# Antibody substitutions against a putative Se/S carrier protein-like domain

## Starting interface

The target was a putative Se/S carrier protein-like domain-containing protein from Candidatus Colimorpha enterica, and the binder was an antibody Fv. All structures and effects on binding were computed from predicted interfaces, not measured.

Target sequence: MANCLITFRSATYSMKARLALSRAGIAAREVKPDAEYTGRGCTHGLRIDCRMRRNAETILRDGGIPYSAVVGS

Starting design: VH: EVQLQQSGTVLARPGASVKMSCKASGYNFIDYLMHWVKQRPGQGLEWIGTIIPYEEEASYNQKFKGKAKLTAVTSASTAYMEVSSLTNEDSAVYYCTRLHGFGSPYFDYWGQGTSVTVSS VL: DVLMTQTPLSLPVSLGDQASISCRSSQSLLWRDGKNYLEWYLQKPGQSPKLLIYKGSNRQSGVPDRFSGSGSGTDFTLKISRVEAEDLGVYYCFQDLSVDTFGGGTKLEIK

Predicted starting complex, target first:
């Protein structure tokens, strides 16, 4: 499964994002981001299938959910 | 009408545990995050953590990991918090509050608070 | 972690006065979407907190227009143009861009 990582600075928005993605049928697994992201305050991450990246980003924007970055391929 | 009804005052001894409840009504419980907030007497508000009720997934302020445990029973529309290894520092009013799920998120509804007093 | 500093800690007023409460954050709350992730809550005596202002300046439904929020980035102000008895209590600023954090509170009280 190709993996994309969505990074967040807060538990509130990572958890809200997970709820929103789950309700849209997008599997999202909570993970601890790598050290390069935690050094910038991004201490929360969601792993998703990269094929769902565009849909996931649309859901997060429409839900008013701030996220830092989406990385991977 | 949205309501969050919290369980009653707890008098407890040091070293014990307390489990308090927050019963939600007037909305679909599984559609919203539930947050918990601590307020010691005469002091400010302190965020404890949040839970996704339908997945029962919780995330905590690092300060409260191991001290607080968040759970939920979706069939009863009830969130719970257990505070363990009680000390005087745990004497507080504890609030549950719902994170608004549409548009701009904020804490839109709060329970009335559960007062916990720890004394020997 | 983001530190949230409120001033003053106590604000004695006469009814009808203007009140001004400051909140400063150790990191910018202005996100790249152009929004400030800063909220104001009021806790009246014996009650749970209630939302007044979200995203820096937006009044919640039912909040009187004498309440206004302003500021951006790290410096925010809540103003009450004409204090009424129902406005008394403790005001908290709050951010959730990082670990959810309340300010220390400002008690609005009668002189």
């Amino acid at each position: 499964m190709a993996n994309c990582l969505i990074t967040f600075r807060s538990a509130t928005y990572s958890m809200k994002a997970r709820l929103a993605l789950s309700r849209a049928g997008i599997a999202a697994r909570e993970v601890k981001p790598d050290a390069e992201y935690t050094g910038r305050g991004c201490t929360h991450g969601l792993r998703i299938d990269c094929r769902m990246r565009r849909n996931a980003e649309t859901i997060l924007r429409d839900g008013g959910i701030p996220y830092s970055a989406v990385v991977g391929s | 009408e949205v309501q969050l009804q919290q369980s009653g005052t707890v008098l407890a001894r040091p070293g014990a545990s307390v489990k308090m409840s927050c019963k939600a009504s007037g909305y679909n419980f599984i559609d919203y995050l539930m947050h918990w907030v601590k307020q010691r007497p005469g002091q400010g508000l302190e965020w404890i953590g949040t839970i996704i009720p339908y997945e029962e997934e919780a995330s905590y302020n690092q300060k409260f990991k191991g001290k607080a445990k968040l759970t939920a029973v979706t069939s009863a529309s009830t969130a719970y918090m257990e505070v363990s290894s009680l000390t005087n520092e745990d004497s507080a009013v504890y609030y549950c509050t719902r994170l608004h799920g549409f548009g701009s998120p904020y804490f839109d509804y709060w329970g009335q608070g559960t007062s916990v007093t720890v004394s020997s | 972690d983001v530190l949230m500093t409120q001033t003053p800690l106590s604000l004695p007023v006469s009814l009808g006065d203007q009140a001004s409460i400051s909140c400063r954050s150790s990191q910018s709350l202005l996100w790249r979407d152009g929004k400030n992730y800063l909220e104001w809550y009021l806790q009246k005596p014996g009650q749970s907190p209630k939302l007044l202002i979200y995203k820096g300046s937006n009044r919640q439904s039912g909040v009187p227009d004498r309440f206004s929020g302003s500021g951006s980035g790290t410096d925010f102000t809540l103003k009450i143009s004409r204090v009424e008895a129902e406005d008394l209590g403790v005001y908290y600023c709050f951010q959730d861009l990082s670990v959810d954090t309340f300010g220390g509170g400002t008690k609005l009280e009668i002189k």

Numbering runs sequentially along each chain. H: and L: mark heavy- and light-chain residues, and unprefixed residues belong to the target.

The heavy chain lay along a target helix, with H:Leu33, H:Thr50, H:Ile52 and H:Ser59 around Met15, and H:Glu55 and H:Glu57 forming salt bridges to Arg18. H:Pro105 rested on Tyr13 and Lys16. The light chain covered Arg9, Ser10 and the Pro66–Ser68 stretch, where L:Trp31 and L:Arg32 sat. Each candidate was built from, and compared with, the best design so far, called the working design.

## The Met15 helix

The candidate carrying H:S59R and L:V99P ranked lower. In CDR-H2, H:Arg59 kept the serine's Met15 contact, reached Ala11 and formed a salt bridge with Glu30, while L:Pro99 only grazed Arg9. These gains did not explain the result, although proline may have constrained CDR-L3.

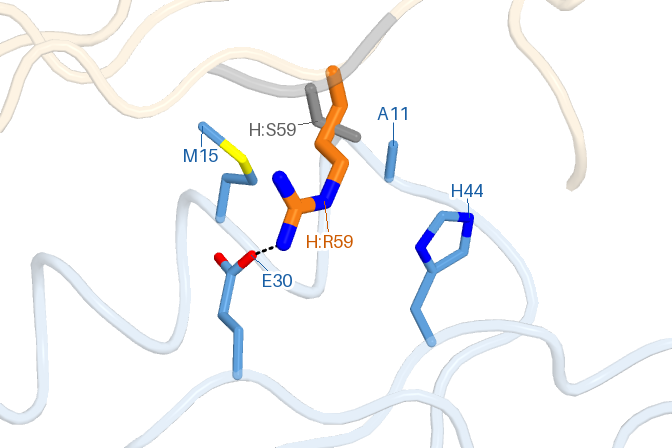
H:S59R near Ala11, Met15 and Glu30, with the old side chain gray, the new one orange and target residues blue. Only one of the repeated predictions is pictured each time, with dashes for its possible hydrogen bonds; the discussion ignores those that don't recur across predictions.

Combining H:I30M with H:L33Y was expected to reduce affinity sharply, and no reliable complex was predicted. H:Ile30 had been peripheral, whereas H:Leu33 had lain against Met15 and Lys16, where a tyrosine may have been too bulky.

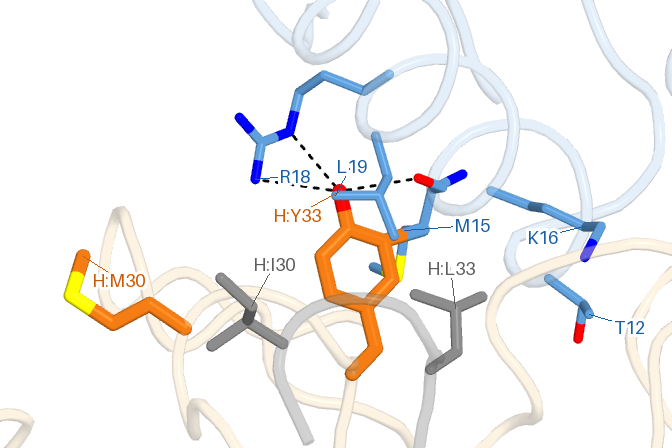
H:L33Y and H:I30M with Thr12, Met15, Lys16 and Leu19.

## CDR-L1 and the Arg61–Ser68 segment

L:R32K with L:D33Y ranked higher and became the working design. The lysine kept a hydrogen bond to the Ser68 backbone, lost the one to Tyr67 and touched Pro66. L:Asp33 had made no stable contact, but tyrosine packed against Arg61, Gly64, Ile65 and Pro66 and hydrogen-bonded to the Ile65 backbone. Covering this unused surface probably helped.

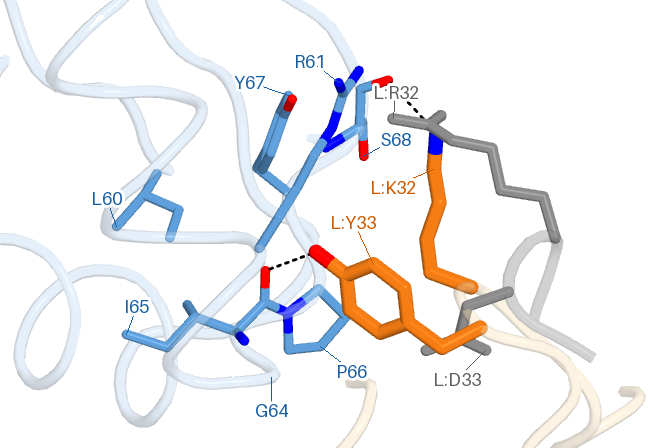
L:R32K and L:D33Y beside target residues Leu60, Arg61 and Gly64–Ser68.

The pair L:K32R and L:Y33N was expected to reduce affinity. Arginine recovered its bond to the Tyr67 backbone, but asparagine kept none of the tyrosine's contacts, consistent with a need for a large ring there.

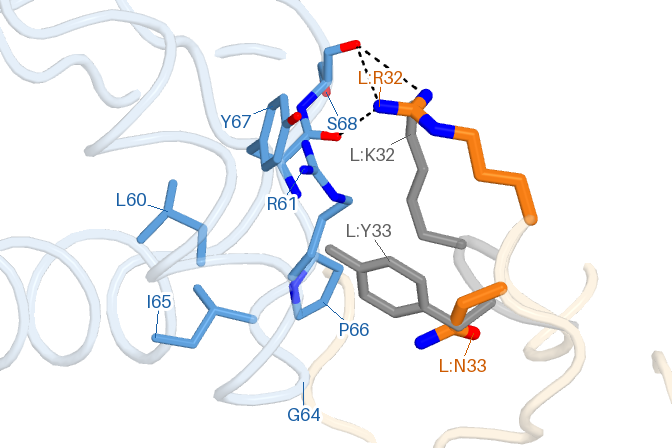
L:Y33N and L:K32R with Arg61, Ile65, Pro66 and Ser68.

A candidate with H:I30T and L:W31D ranked far lower. The threonine, like isoleucine, only brushed Leu19. L:Trp31 had packed against Arg9 and Ser68, whereas the small, charged aspartate scarcely reached Pro66, making the lost indole the likelier cause.

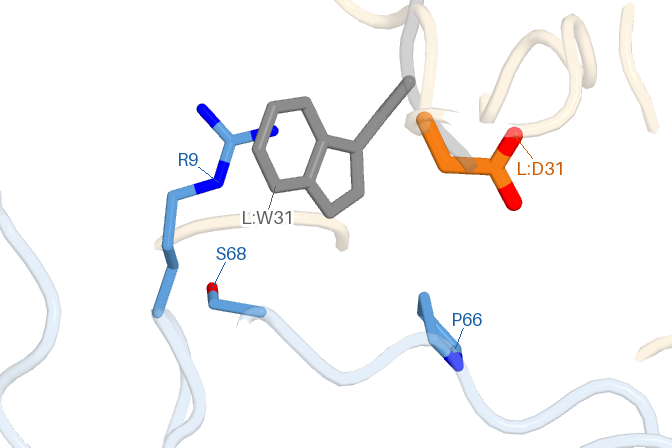
L:W31D with Arg9, Pro66 and Ser68.

H:I51E plus L:Y33P also ranked far lower. Proline lost every contact of L:Tyr33, and neighboring L:Trp31 left Arg9 and Ser68. H:Glu51 remained marginal to Met15, although a charge at this usually inward-facing position may have disturbed CDR-H2.

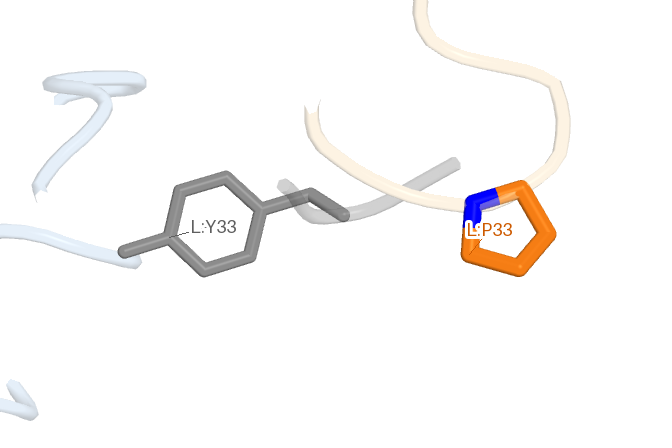
L:Y33P, with the old binder overlaid on the new pose and no target residue close enough to draw.

L:L29V and L:S98A together were expected to enhance affinity, and both were carried forward. Neither residue at L:29 contacted the target steadily, while L:Ala98 in CDR-L3 packed on Arg9, which serine had only skimmed. L:Trp31 moved from Arg9 onto Arg61 and Ile65 and hydrogen-bonded to the Tyr67 backbone. The benefit may therefore have come partly from reseating CDR-L1.

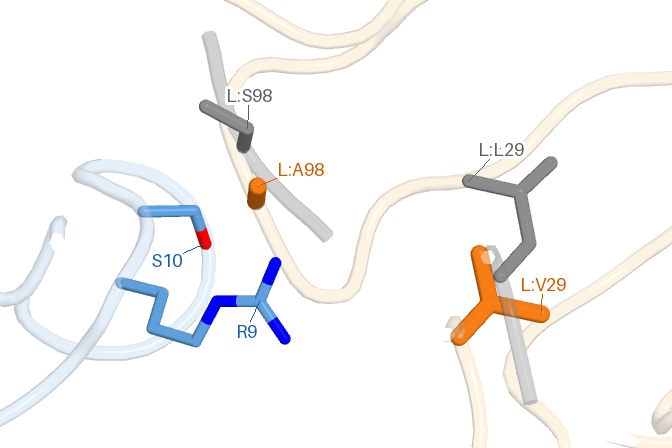
L:S98A and L:L29V with Arg9 and Ser10.

## Arg18, Arg23 and the light-chain aromatic patch

The combination of H:E57Q, L:Y33D and L:Y37I ranked far lower and gave no dependable pose. It removed a charge paired with Arg18, the L:Tyr33 ring on Arg61, and L:Tyr37, which had packed against Tyr13, Gly64 and Pro66 and hydrogen-bonded to the Gly64 backbone. These losses could not be separated.

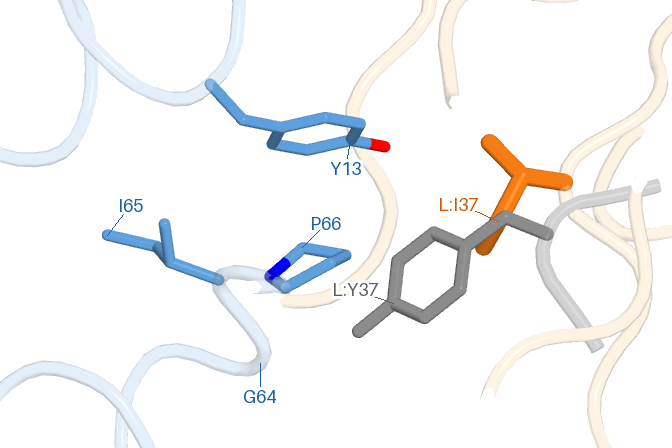
L:Y37I with Tyr13, Gly64, Ile65 and Pro66.

A large reduction in affinity was expected from H:E55Q, H:G103S and L:W31V. Glutamine turned an Arg18 salt bridge into a hydrogen bond, and H:Ser103 stayed peripheral. Valine, apparently too short to replace the indole, gave up the packing on Arg61, Ile65 and Tyr67 and the backbone hydrogen bond.

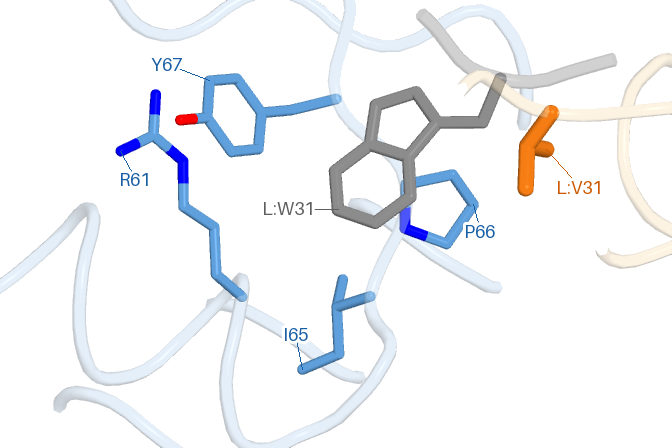
L:W31V with Arg61, Ile65, Pro66 and Tyr67.

With H:I51V, L:Y33F and L:A98R, the candidate ranked far lower. H:Val51 lost a marginal Met15 contact. Phenylalanine kept the Arg61 packing but lacked the tyrosine's hydrogen bond to Tyr67. L:Arg98 placed a positive charge beside Arg9, which lost its bond to L:Gln27, so repulsion may have contributed.

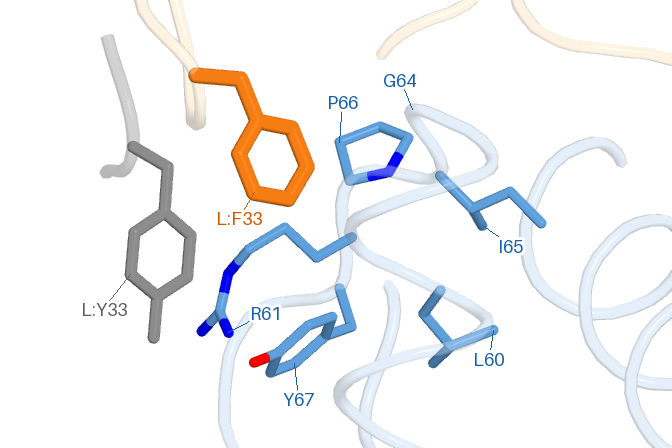
L:Y33F with Arg61, Pro66 and Tyr67.

H:D31L with L:Y37D was expected to reduce affinity greatly, and the complex could not be modelled with confidence. Leucine could not reproduce the salt bridge from H:Asp31 to Arg23, and aspartate offered charge where L:Tyr37 had packed against Tyr13 and Pro66. Either could have been responsible.

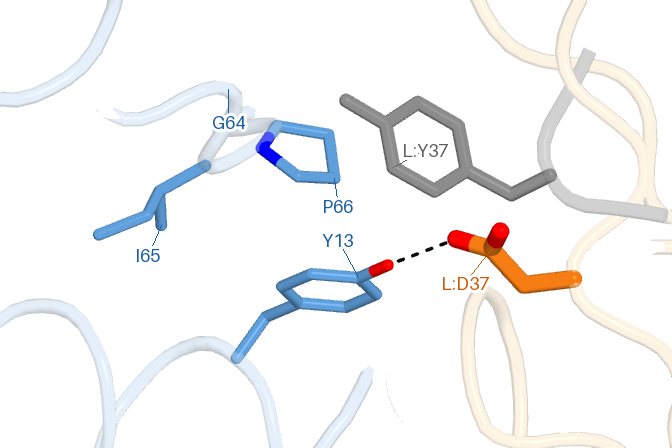
L:Y37D with Tyr13, Gly64 and Pro66.

The candidate bearing H:E55W, L:S28E and L:W31H ranked far lower, again without a reliable pose. It removed an Arg18 salt bridge, altered a residue whose backbone had bonded to Arg9, and shrank the ring covering Arg61 and Ile65–Tyr67. The smaller, more polar histidine may have covered that surface poorly.

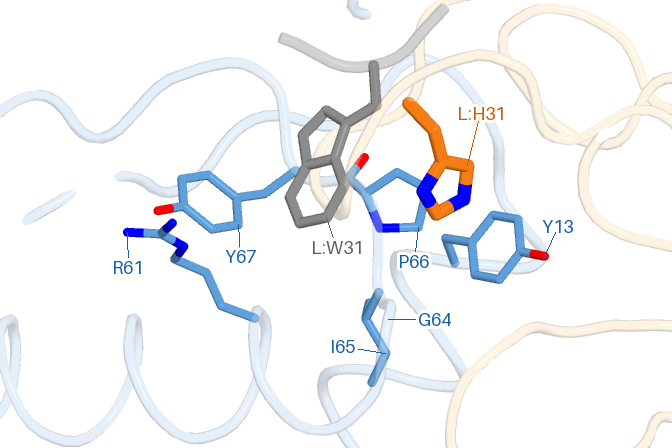
L:W31H overlaid on the earlier design's pose, with Arg61, Ile65, Pro66 and Tyr67.

## CDR-H3 and the surface around Lys16

H:I30T, H:F102G and H:P105N were together expected to enhance affinity and entered the working design. H:Thr30 remained peripheral. H:Phe102 had only grazed Lys16, whereas H:Gly102 bonded to it through the backbone, replacing the bond from H:Gly101. H:Asn105 preserved the proline's packing on Tyr13 and Lys16 and added hydrogen bonds to Lys16 and the Gly63 and Gly64 backbones. Glycine's flexibility and asparagine's amide plausibly suited this polar site.

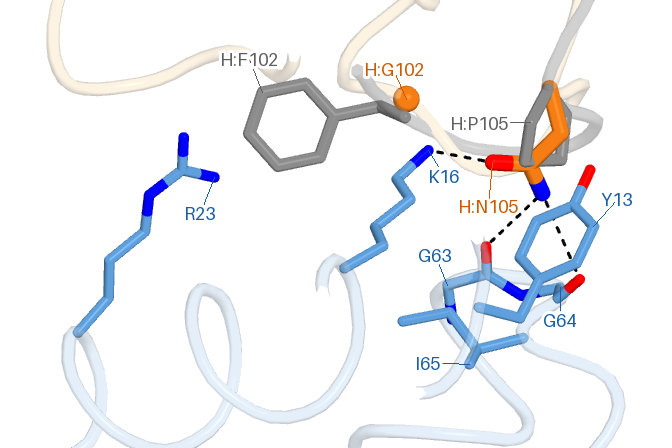
H:P105N and H:F102G with Tyr13, Lys16, Gly63 and Gly64.

H:I52L with L:V99E ranked about the same and was not retained. Leucine kept Met15 and added Leu19, while L:Glu99 stayed at the margin of Arg9 and Ser10. L:Asp96 lost its bond to Ser10, perhaps offsetting the extra packing.

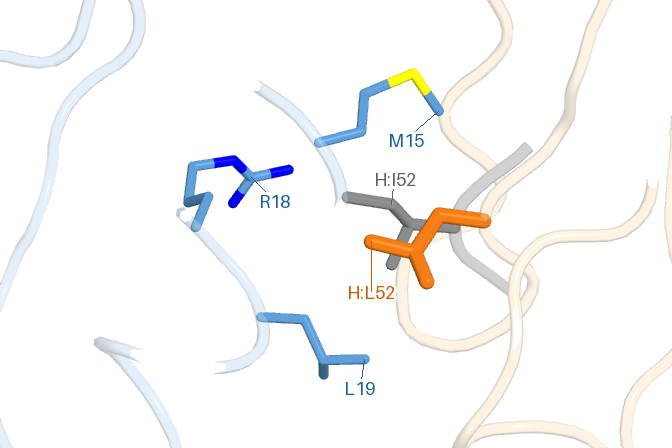
H:I52L with Met15, Arg18 and Leu19.

Affinity was expected to fall steeply with H:L99F, H:F107L and L:Y37F. H:Phe99 packed on Thr12, Tyr13 and Lys16 more fully than leucine, and H:107 stayed out of contact. However, the backbone bonds from H:His100 and H:Gly102 to Lys16 gave way to one from H:Gly101, suggesting a shifted loop. L:Phe37 kept the ring contacts but, lacking a hydroxyl, lost the Gly64 bond.

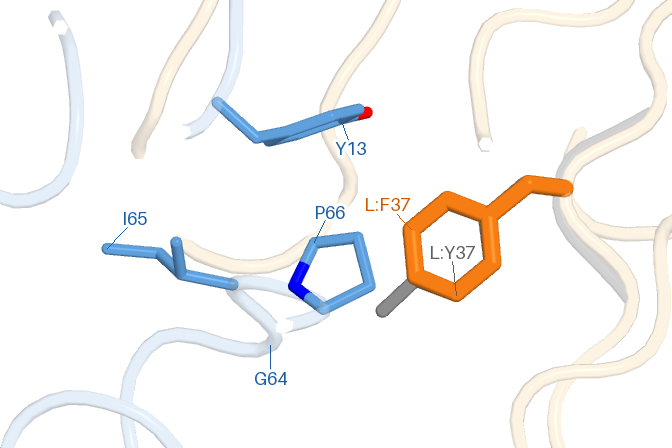
L:Y37F with Tyr13, Gly64 and Pro66.

Pairing H:I51L with L:Y33S produced a far lower-ranked candidate. H:Leu51 remained marginal to Met15. Serine lost the tyrosine's Arg61 contact, and L:Trp31 also left Arg61 and Ile65, suggesting that the two rings had supported each other.

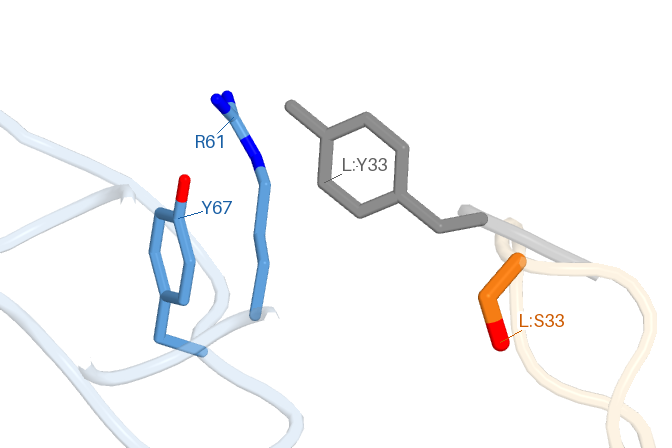
L:Y33S with Arg61 and Tyr67.

H:H35S, H:N105W and L:L97E ranked far lower as a set. Serine lost the histidine's Thr12 contact, and L:Glu97 traded Pro66 packing for Tyr13 and an Arg9 salt bridge. H:Trp105 reached Ile65 but kept only the Gly63 hydrogen bond, and the bonds from H:His100 and H:Gly102 to Lys16 disappeared. Added bulk may have disrupted this polar network.

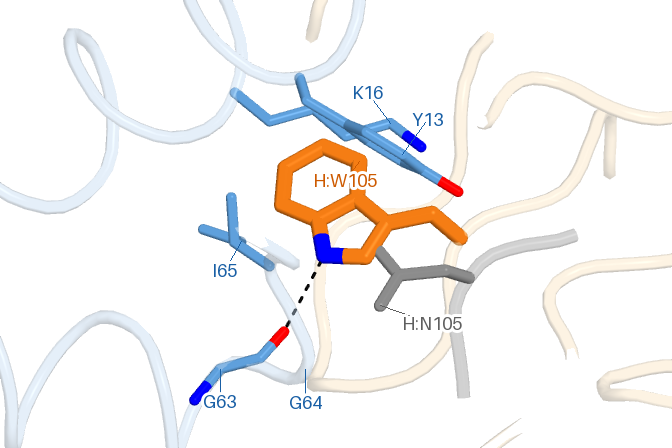
H:N105W with Tyr13, Lys16, Gly63, Gly64 and Ile65.

## The resulting complex

The best design overall carried H:I30T, H:F102G, H:P105N, L:L29V, L:R32K, L:D33Y and L:S98A. It ranked far higher than the starting design, and its interface was predicted with confidence.

Final design: VH: EVQLQQSGTVLARPGASVKMSCKASGYNFTDYLMHWVKQRPGQGLEWIGTIIPYEEEASYNQKFKGKAKLTAVTSASTAYMEVSSLTNEDSAVYYCTRLHGGGSNYFDYWGQGTSVTVSS VL: DVLMTQTPLSLPVSLGDQASISCRSSQSVLWKYGKNYLEWYLQKPGQSPKLLIYKGSNRQSGVPDRFSGSGSGTDFTLKISRVEAEDLGVYYCFQDLAVDTFGGGTKLEIK

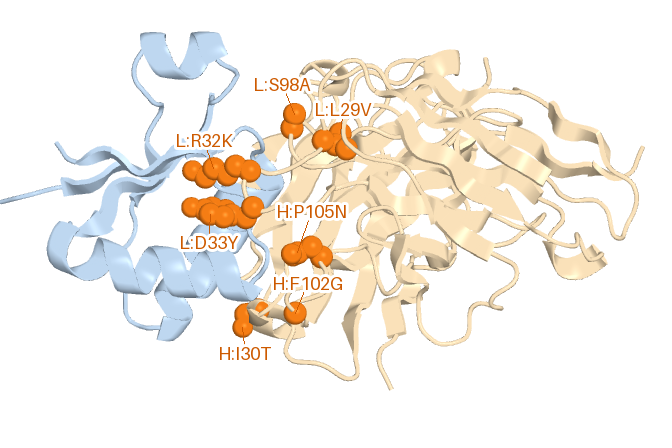
The final complex, with the target pale blue, the binder pale orange and side chains differing from the start as orange spheres.

## What the predictions favored

Because substitutions were always tested in groups, preferences at single positions remained inferences. Against the Arg61–Ser68 segment, the predictions favored large aromatics able to hydrogen-bond: L:Trp31, L:Tyr33 and L:Tyr37, with L:Lys32 reaching the Ser68 backbone. Every candidate that replaced one of these rings ranked lower, including those using phenylalanine.

Around Lys16, Gly63 and Gly64, they favored a compact, polar CDR-H3 with H:Gly102 and H:Asn105. Along the helix, the preferred design kept aliphatic H:Leu33 and H:Ile52 on Met15, H:His35 on Thr12, and acidic H:Glu55, H:Glu57 and H:Asp31 opposite Arg18 and Arg23. Small, neutral L:Ala98 and nonpolar L:Leu97 lay against Arg9.

The predictions argued against shrinking the light-chain rings, neutralizing those acids, placing positive charge beside Arg9, or adding aromatic bulk at H:33, H:99 or H:105. They also gave no support to adding a salt bridge at the expense of established packing and backbone hydrogen bonds.